# Antibody Fv variants against a winged helix-turn-helix protein

## The starting interface

The starting design was an antibody Fv set against helices and adjoining loops of a winged helix-turn-helix domain-containing protein from a Deltaproteobacteria bacterium. All structures and effects described here came from computation, not from experiment.

Target sequence: MNLKRAILLEYRRVHDASPAAPYLHARDGLAARLGVAYEALAAHVKELEQGRFLHWKAQDLYKLSPRGLRVTADPTELEREFPEE

Starting design: VH: QVQLVQSGAEVKKPGASVKVSCKAFGYTFTDYMIHWVRQAPGQGLEWVGWINPITGVTNYAQKFQGRVTMTRDTSISTAYMELSRLRSDDTAVYYCARLKFSFFALDIWGQGTMVTVSS VL: DIQMTQSPSSVSASVGDRVTIACRASESLIFNLNWYQQRPGKAPQLLIYAAKLLRSGVPSRFSGSGSGTDFTLTINSLQPEDFATYYCQQSYLLPRTFGGGTKLEIK

Here is the predicted structure of the unmutated complex.
Amino acid sequence: MNLKRAILLEYRRVHDASPAAPYLHARDGLAARLGVAYEALAAHVKELEQGRFLHWKAQDLYKLSPRGLRVTADPTELEREFPEE
Amino acid sequence: QVQLVQSGAEVKKPGASVKVSCKAFGYTFTDYMIHWVRQAPGQGLEWVGWINPITGVTNYAQKFQGRVTMTRDTSISTAYMELSRLRSDDTAVYYCARLKFSFFALDIWGQGTMVTVSS
Amino acid sequence: DIQMTQSPSSVSASVGDRVTIACRASESLIFNLNWYQQRPGKAPQLLIYAAKLLRSGVPSRFSGSGSGTDFTLTINSLQPEDFATYYCQQSYLLPRTFGGGTKLEIK
């Protein structure tokens, strides 16, 4: 199951709702939105940040990077970047 | 074959409760969320809520908050929806559906369970 | 909550026709919009996800388009098996909400 697409889409929702402050805590905010334990997300969030799809702010707080914004604007790009396993 | 198989039709009196089951086959039950959607006779689709089968975390539509409880038993790959204090306008077909986290689409649906609430 | 408005509520068409169904959201979804087909007496089935991506096995005569608040499902060269009710569903916010449905009937 590819949680990376789901994670990026949740961060896109936050970006669109609050563009001036588009940050979301992965442990409490993202996990609650997706209905998963943070431990299931942690490696994916780290990999997305390392790939420059997410920008780290502090602790577990992230926002979409410019690359993240580009791939979440087009579902074809999102599928290409994060294909089914 | 990937499928969701639901329990049979139920007839209930107002004020009673109903518990519908949804058993998963052909895939790893804990990898996908289960959504519940209902459809009153001759009407459209209405979202009830979801459960994450591995964590047990739930989210309910406000309309059902306080009356619905979603649970699961991972040992038998089964999700449950219980609706209490039934009213006649709860008469509907109740569907479970698997959420594919990619794009949040409901890609596999159970066959539906008719719940009739009559006095 | 995001309100989803489908139009028309019903359409009568012949085999071979091109049919277009509209779905409007009260807030921008970007592309987070799914289409489901429900044949009489059956459960809904996923047809299109992310506004325009066809589920595997869906015939190419089905297409989805749109973004933001306005979305369209198009069926080119209508077939007998396409007579069903079609629902749009936003996957952007909780609670998930569906359009009221569009019933496609044979003329």

Numbering runs sequentially along each chain and follows no antibody scheme. Heavy-chain CDR-H3 laid F101, F103 and F104 across a largely nonpolar surface that included target L3, A6, L9, L34, P75 and L78, while CDR-H2 covered the loop around target G35. Light-chain F31 lay against target L9 and T72 to P75, and CDR-L2 also met target P75. Light-chain I30, Y92 and L93 faced a charged patch formed by target R12, R13 and D16.

Each candidate was made from the incumbent, the best design at that point, and compared with it.

## The light chain at target L9, R13 and P75

Candidate 1 changed light-chain N to L at position 32, in CDR-L1, and the predicted effect was strongly positive. The asparagine had only grazed target L9, and the leucine made similarly faint contact with target L9 and R13. These contacts hardly explained so large a gain, although a nonpolar side chain may be easier to bury beside target L9 than an amide. This candidate became the incumbent.

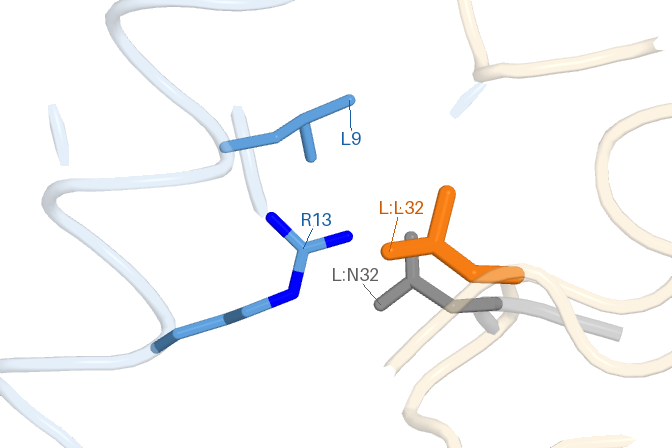
Light-chain N to L at position 32, with the old side chain in gray, the new one in orange, and target L9 and R13 in blue. These views use one predicted model apiece and draw its polar contacts as dashes; the text counts only contacts that most of the models share.

Candidate 2, light-chain Y to Q at position 92 in CDR-L3, was predicted to impair binding and was not kept. Glutamine preserved the backbone hydrogen bond to target R13 but lost the tyrosine's packing against that residue. An aromatic ring offers arginine a broad face to lie on, and its removal was a plausible cause.

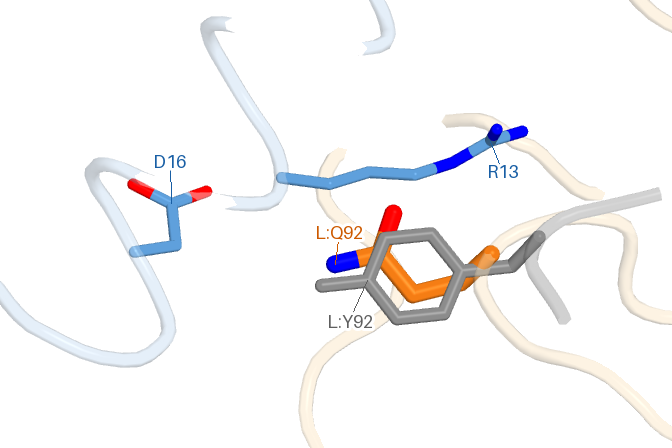
Light-chain Y to Q at position 92, with target R13 and D16.

Candidate 3 combined light-chain L to W at position 32 with light-chain A to Y at position 50, in CDR-L2. The pair was predicted to be severely damaging. In the incumbent, the leucine brushed target L9 and R13 and the alanine sat against target P75, but the mutant could not be placed reliably on the target. Crowding by either large ring was possible, and neither mutation was retained.

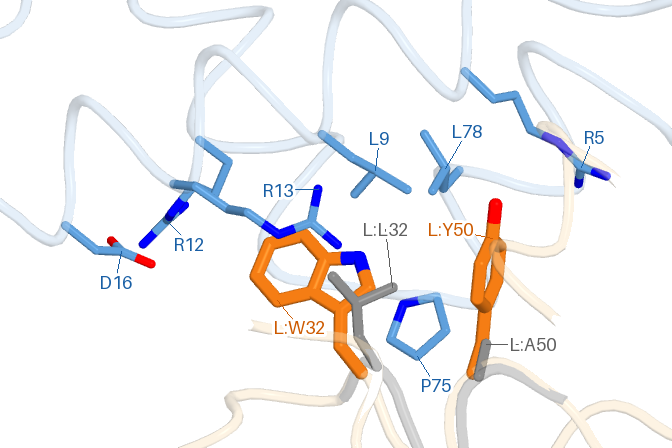
Light-chain L to W at position 32 and A to Y at position 50, with target residues including L9, R13 and P75.

Candidate 4 carried light-chain L to Y at position 53, in CDR-L2, and light-chain Y to P at position 92. It was expected to be a much weaker binder, so the incumbent stood. The original residues had rested on target P75 and R13, respectively, and the new complex was too uncertain to yield contacts. Proline may have distorted CDR-L3, or tyrosine may have fitted poorly beside target P75.

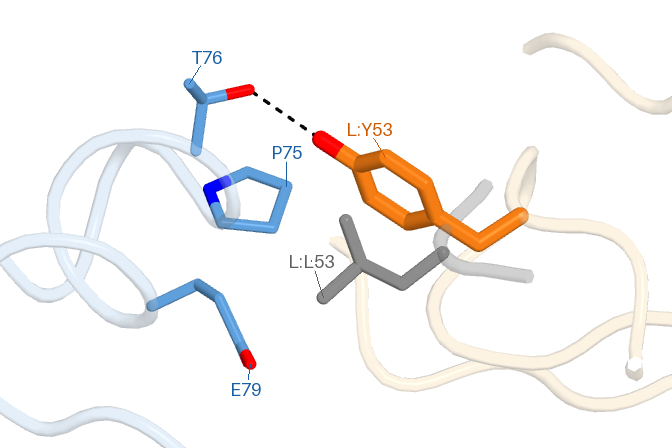
Light-chain L to Y at position 53, with target P75, T76 and E79.

For candidate 5, light-chain L to D at position 32, the predicted effect was strongly negative. Again no dependable binding arrangement emerged. The leucine had bordered target L9 and R13, and the cost of burying a short, charged side chain there probably outweighed any attraction to the arginine. Leucine stayed.

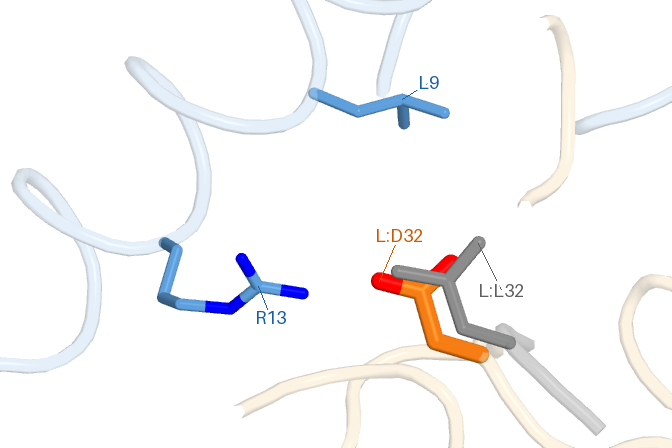
Light-chain L to D at position 32, with target L9 and R13.

## CDR-H3 and CDR-L1 along the target's N-terminal helix

Candidate 6 changed heavy-chain F to M at position 103 and F to Y at position 104, both in CDR-H3, and was predicted to impair binding greatly. Heavy-chain F103 had nestled among target R5, L9, P75, L78 and E79, whereas methionine only skimmed target E84. The tyrosine kept contact with target A6 and hydrogen-bonded to target E10 and R13, but left target L9 and L34. The new polar bonds apparently did not repay the lost nonpolar packing, though the blame could not be divided between the mutations. Both were dropped.

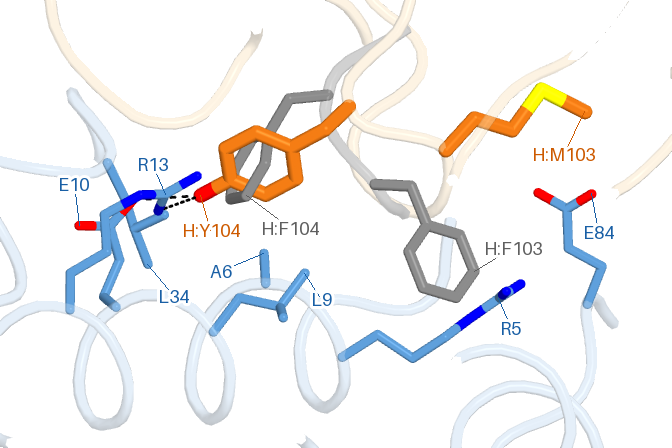
Heavy-chain F to M at position 103 and F to Y at position 104, with target R5, A6, L9, E10, R13, L34 and E84.

Candidate 7, light-chain I to Y at position 30 in CDR-L1, was expected to be a far weaker binder and was set aside. Isoleucine had made only glancing contact with target R12, D16 and T72. Tyrosine pressed against target R12, T72 and A73 and hydrogen-bonded to R12 and the T72 backbone, while light-chain F31 lost contact with target D74. The added contacts did not explain the result, although the ring may have disturbed its neighbor.

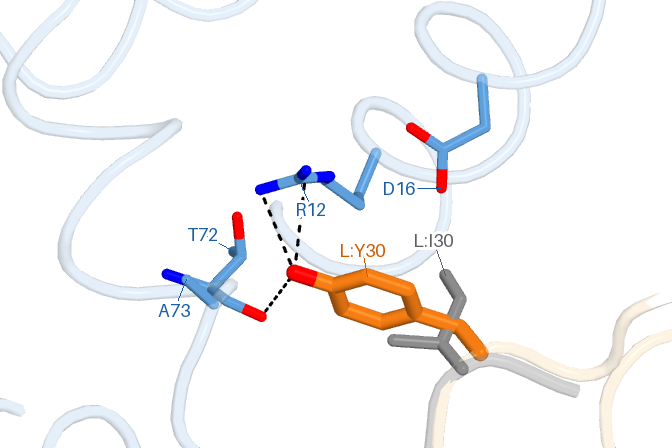
Light-chain I to Y at position 30, with target R12, D16, T72 and A73.

Candidate 8 paired heavy-chain F to L at position 101, in CDR-H3, with light-chain L to I at position 29, in CDR-L1. Together they were predicted to be advantageous, and both entered the incumbent. The phenylalanine had leaned on target M1, L3 and V36, while its replacement lightly touched target L3, A6, L34 and V36. Light-chain position 29 had no lasting target contact before or after. The contacts gave no clear reason for the gain, and neither mutation could be credited alone.

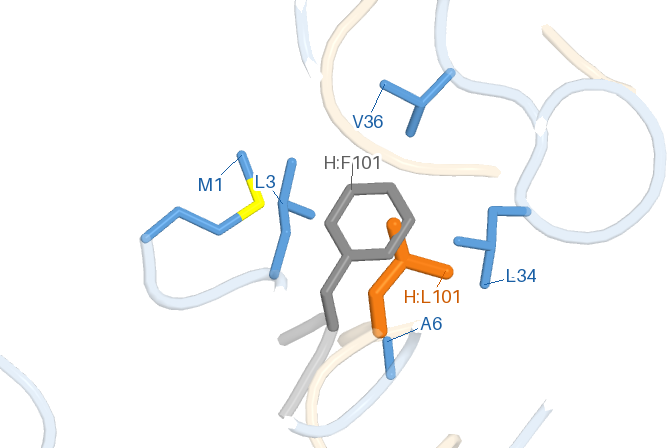
Heavy-chain F to L at position 101, with target M1, L3, A6, L34 and V36.

In candidate 9, light-chain I to D at position 30 was predicted to be highly damaging. The incumbent's isoleucine now lay against target R12, whereas aspartate placed a negative charge near target D16. Hydrogen bonds from light-chain S91 to target R13 and from light-chain Y92 to target D16 disappeared, as did the contact of heavy-chain F104 with target R13. Repulsion may have unsettled the whole patch, and the mutation was discarded.

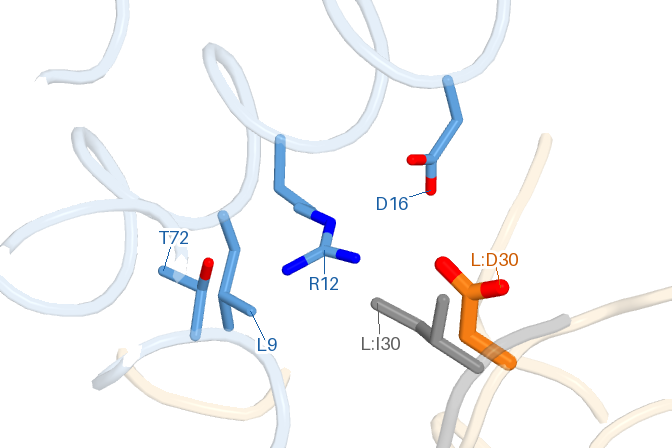
Light-chain I to D at position 30, with target L9, R12, D16 and T72.

Candidate 10 changed light-chain I to T at position 30, with a negative predicted effect. Threonine gave up the packing against target R12 and only just reached target D16. It is branched like isoleucine but smaller and more polar, so branching alone seemed insufficient. The incumbent was unchanged.

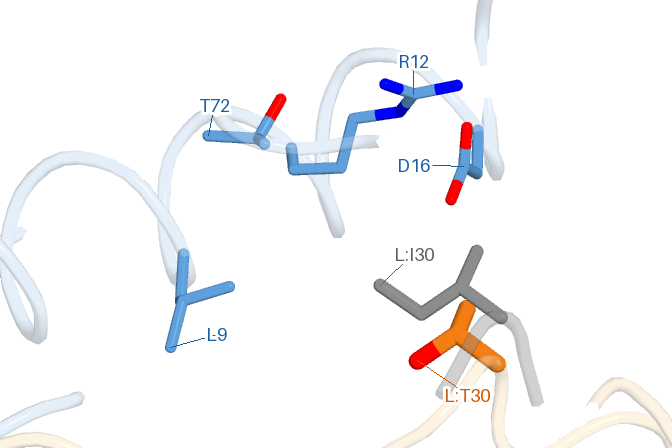
Light-chain I to T at position 30, with target L9, R12, D16 and T72.

With light-chain I to S at position 30, candidate 11 was expected to be a weaker binder. Serine lost the contact with target R12 and formed no stable substitute, so isoleucine was retained. Taken together, the variants suggested that this site suited a medium-sized aliphatic side chain, perhaps one lying along the arginine's hydrocarbon stem.

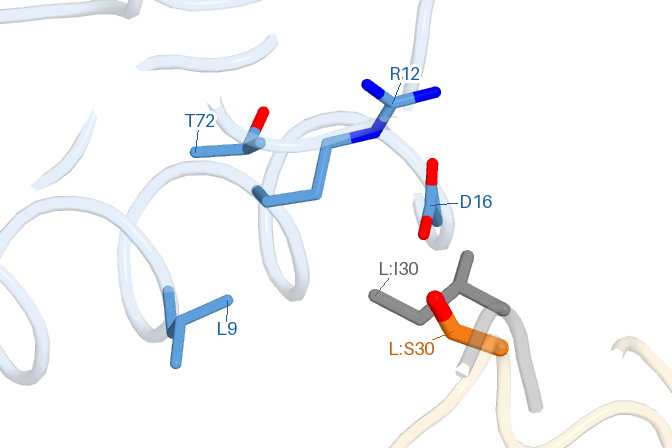
Light-chain I to S at position 30, with target L9, R12, D16 and T72.

Candidate 12, heavy-chain S to F at position 102 in CDR-H3, was predicted to impair binding severely. Serine had hydrogen-bonded to target R5, whereas phenylalanine merely rested against it, and light-chain L53 lost its hold on target P75. The missing hydroxyl and the extra bulk could both have contributed. Serine was kept.

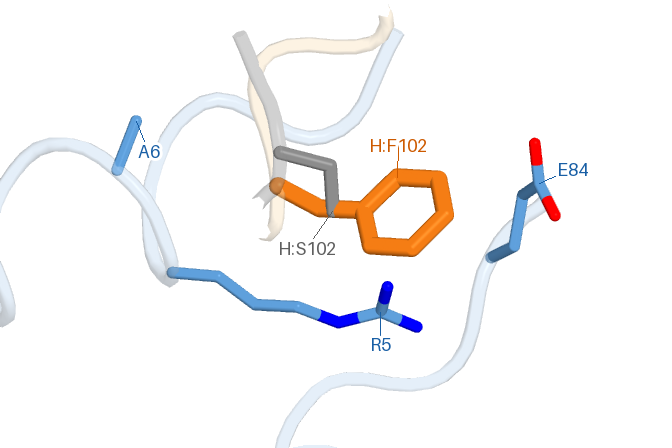
Heavy-chain S to F at position 102, with target R5, A6 and E84.

Candidate 13, heavy-chain A to E at position 105 in CDR-H3, was predicted to improve binding and became the incumbent. Neither residue made a persistent contact with the target. Elsewhere in the loop, however, heavy-chain K100 gained packing against target M1, and heavy-chain L101 formed a backbone-to-backbone hydrogen bond with target N2. The benefit was therefore probably indirect, arising from how the loop met the target's N-terminus.

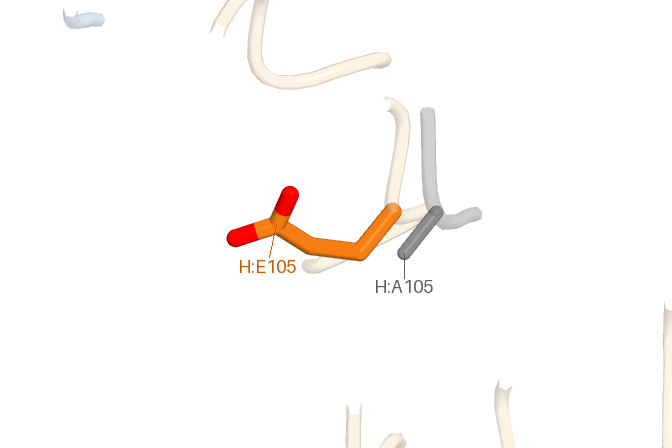
Heavy-chain A to E at position 105, with no target residue near enough to be drawn.

## The target's G35 loop, N-terminus and L9–R13 surface

Candidate 14 changed heavy-chain T to N at position 55, in CDR-H2. The mutation was predicted to be tolerated, with essentially no effect, and was not adopted. Threonine had only marginal contact with target G35 and A37 in the incumbent, and asparagine had none that lasted, so there seemed to be little to lose.

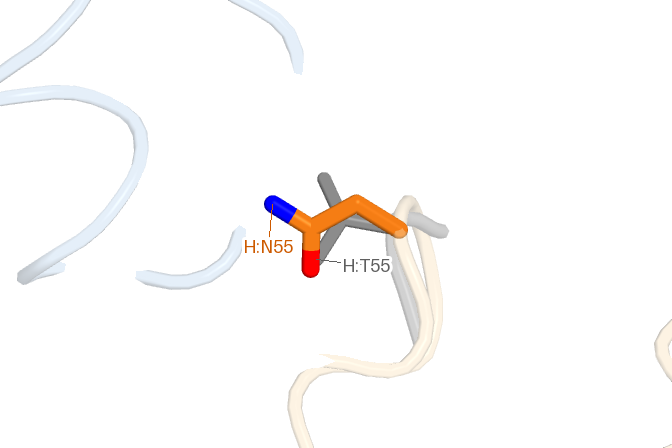
Heavy-chain T to N at position 55, with the old binder overlaid on the new pose and no target residue near enough to be drawn.

Candidate 15 joined heavy-chain D to F at position 31, in CDR-H1, with heavy-chain L to T at position 101. The predicted effect was strongly negative. Both residues at position 31 lay against target M1. Threonine preserved the backbone hydrogen bond with target N2 but lost the leucine's contact with target L3. That loss may have mattered, as may the removal of a negative charge near the target's N-terminus. The mutations were not tested separately, and neither was carried forward.

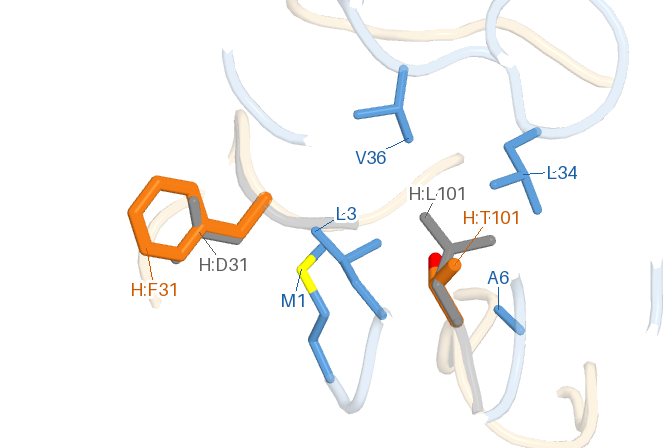
Heavy-chain D to F at position 31 and L to T at position 101, with target M1, L3, A6, L34 and V36.

Candidate 16, light-chain L to E at position 32, was expected to be a weaker binder. Glutamate kept the packing against target L9 that leucine now showed and added a salt bridge to target R13. Light-chain R96 no longer lay close to that like-charged arginine, but light-chain S91 lost its backbone hydrogen bond to it. Glutamate's longer reach may have suited the site better than aspartate's, yet burying a charge still seemed to cost more than it returned. Leucine remained.

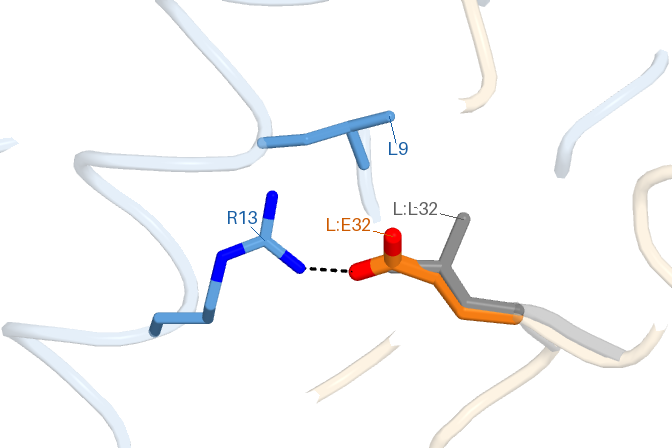
Light-chain L to E at position 32, with target L9 and R13.

For candidate 17, heavy-chain I to D at position 54 in CDR-H2, the predicted effect was about neutral. Neither side chain engaged the target consistently, which probably explained why such a marked change in chemistry mattered so little. The incumbent stood.

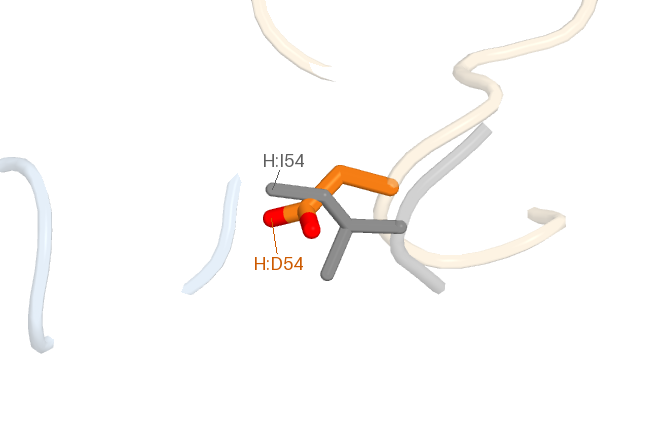
Heavy-chain I to D at position 54, with no target residue near enough to be drawn.

In candidate 18, heavy-chain N to R at position 52, also in CDR-H2, was predicted to be tolerated, with no clear gain or loss. Arginine stayed against target G35 but lacked the asparagine's hydrogen bond to its backbone, suggesting that this bond was dispensable. The mutation was not taken up.

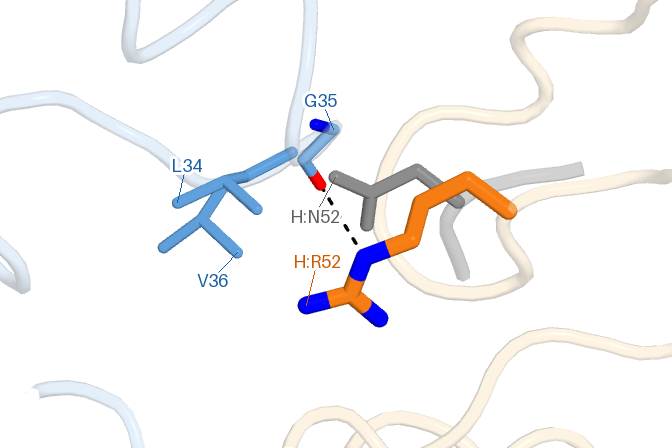
Heavy-chain N to R at position 52, with target L34, G35 and V36.

## The whole interface

The best design overall was candidate 13, which had a confidently modelled interface and was expected to be a much stronger binder than the start. It carried light-chain L to I at position 29 and N to L at position 32, with heavy-chain F to L at position 101 and A to E at position 105.

Final design: VH: QVQLVQSGAEVKKPGASVKVSCKAFGYTFTDYMIHWVRQAPGQGLEWVGWINPITGVTNYAQKFQGRVTMTRDTSISTAYMELSRLRSDDTAVYYCARLKLSFFELDIWGQGTMVTVSS VL: DIQMTQSPSSVSASVGDRVTIACRASESIIFLLNWYQQRPGKAPQLLIYAAKLLRSGVPSRFSGSGSGTDFTLTINSLQPEDFATYYCQQSYLLPRTFGGGTKLEIK

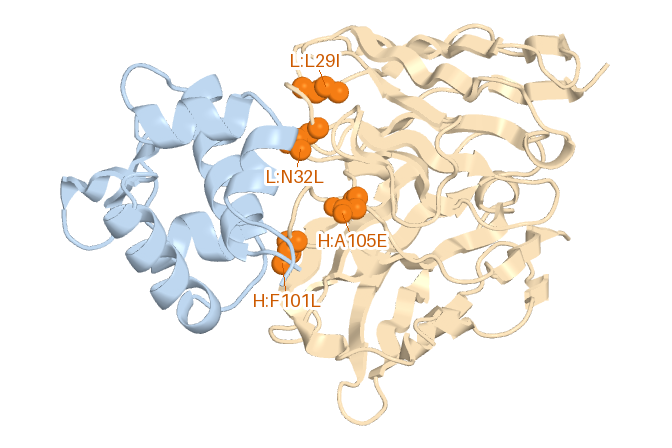
The final complex, with the target in pale blue, the binder in pale orange, and the side chains that differ from the start as orange spheres.

The predictions favored nonpolar cover over target L9 and its surroundings, supplied by the rings of heavy-chain F103 and F104 and light-chain F31, together with leucine at light-chain position 32. Beside the charged patch they preferred isoleucine at light-chain position 30, although it had no firm contact in the final model, and tyrosine at light-chain position 92 against target R13 and D16.

Near the target's N-terminus, the favored heavy-chain combination was leucine at position 101, a small hydrogen-bonding serine at 102 and glutamate at 105, which seemed to act indirectly. Salt bridges from heavy-chain K100 to target E84 and from light-chain K52 to target D74 were present but untested. Heavy-chain positions 52, 54 and 55 each accepted the mutation tried.

The predictions disfavored acidic residues at light-chain positions 30 and 32, small polar residues at light-chain position 30, and large rings at light-chain position 30 or heavy-chain position 102. They repeatedly favored keeping a well-sized nonpolar side chain over exchanging it for a new hydrogen bond or salt bridge.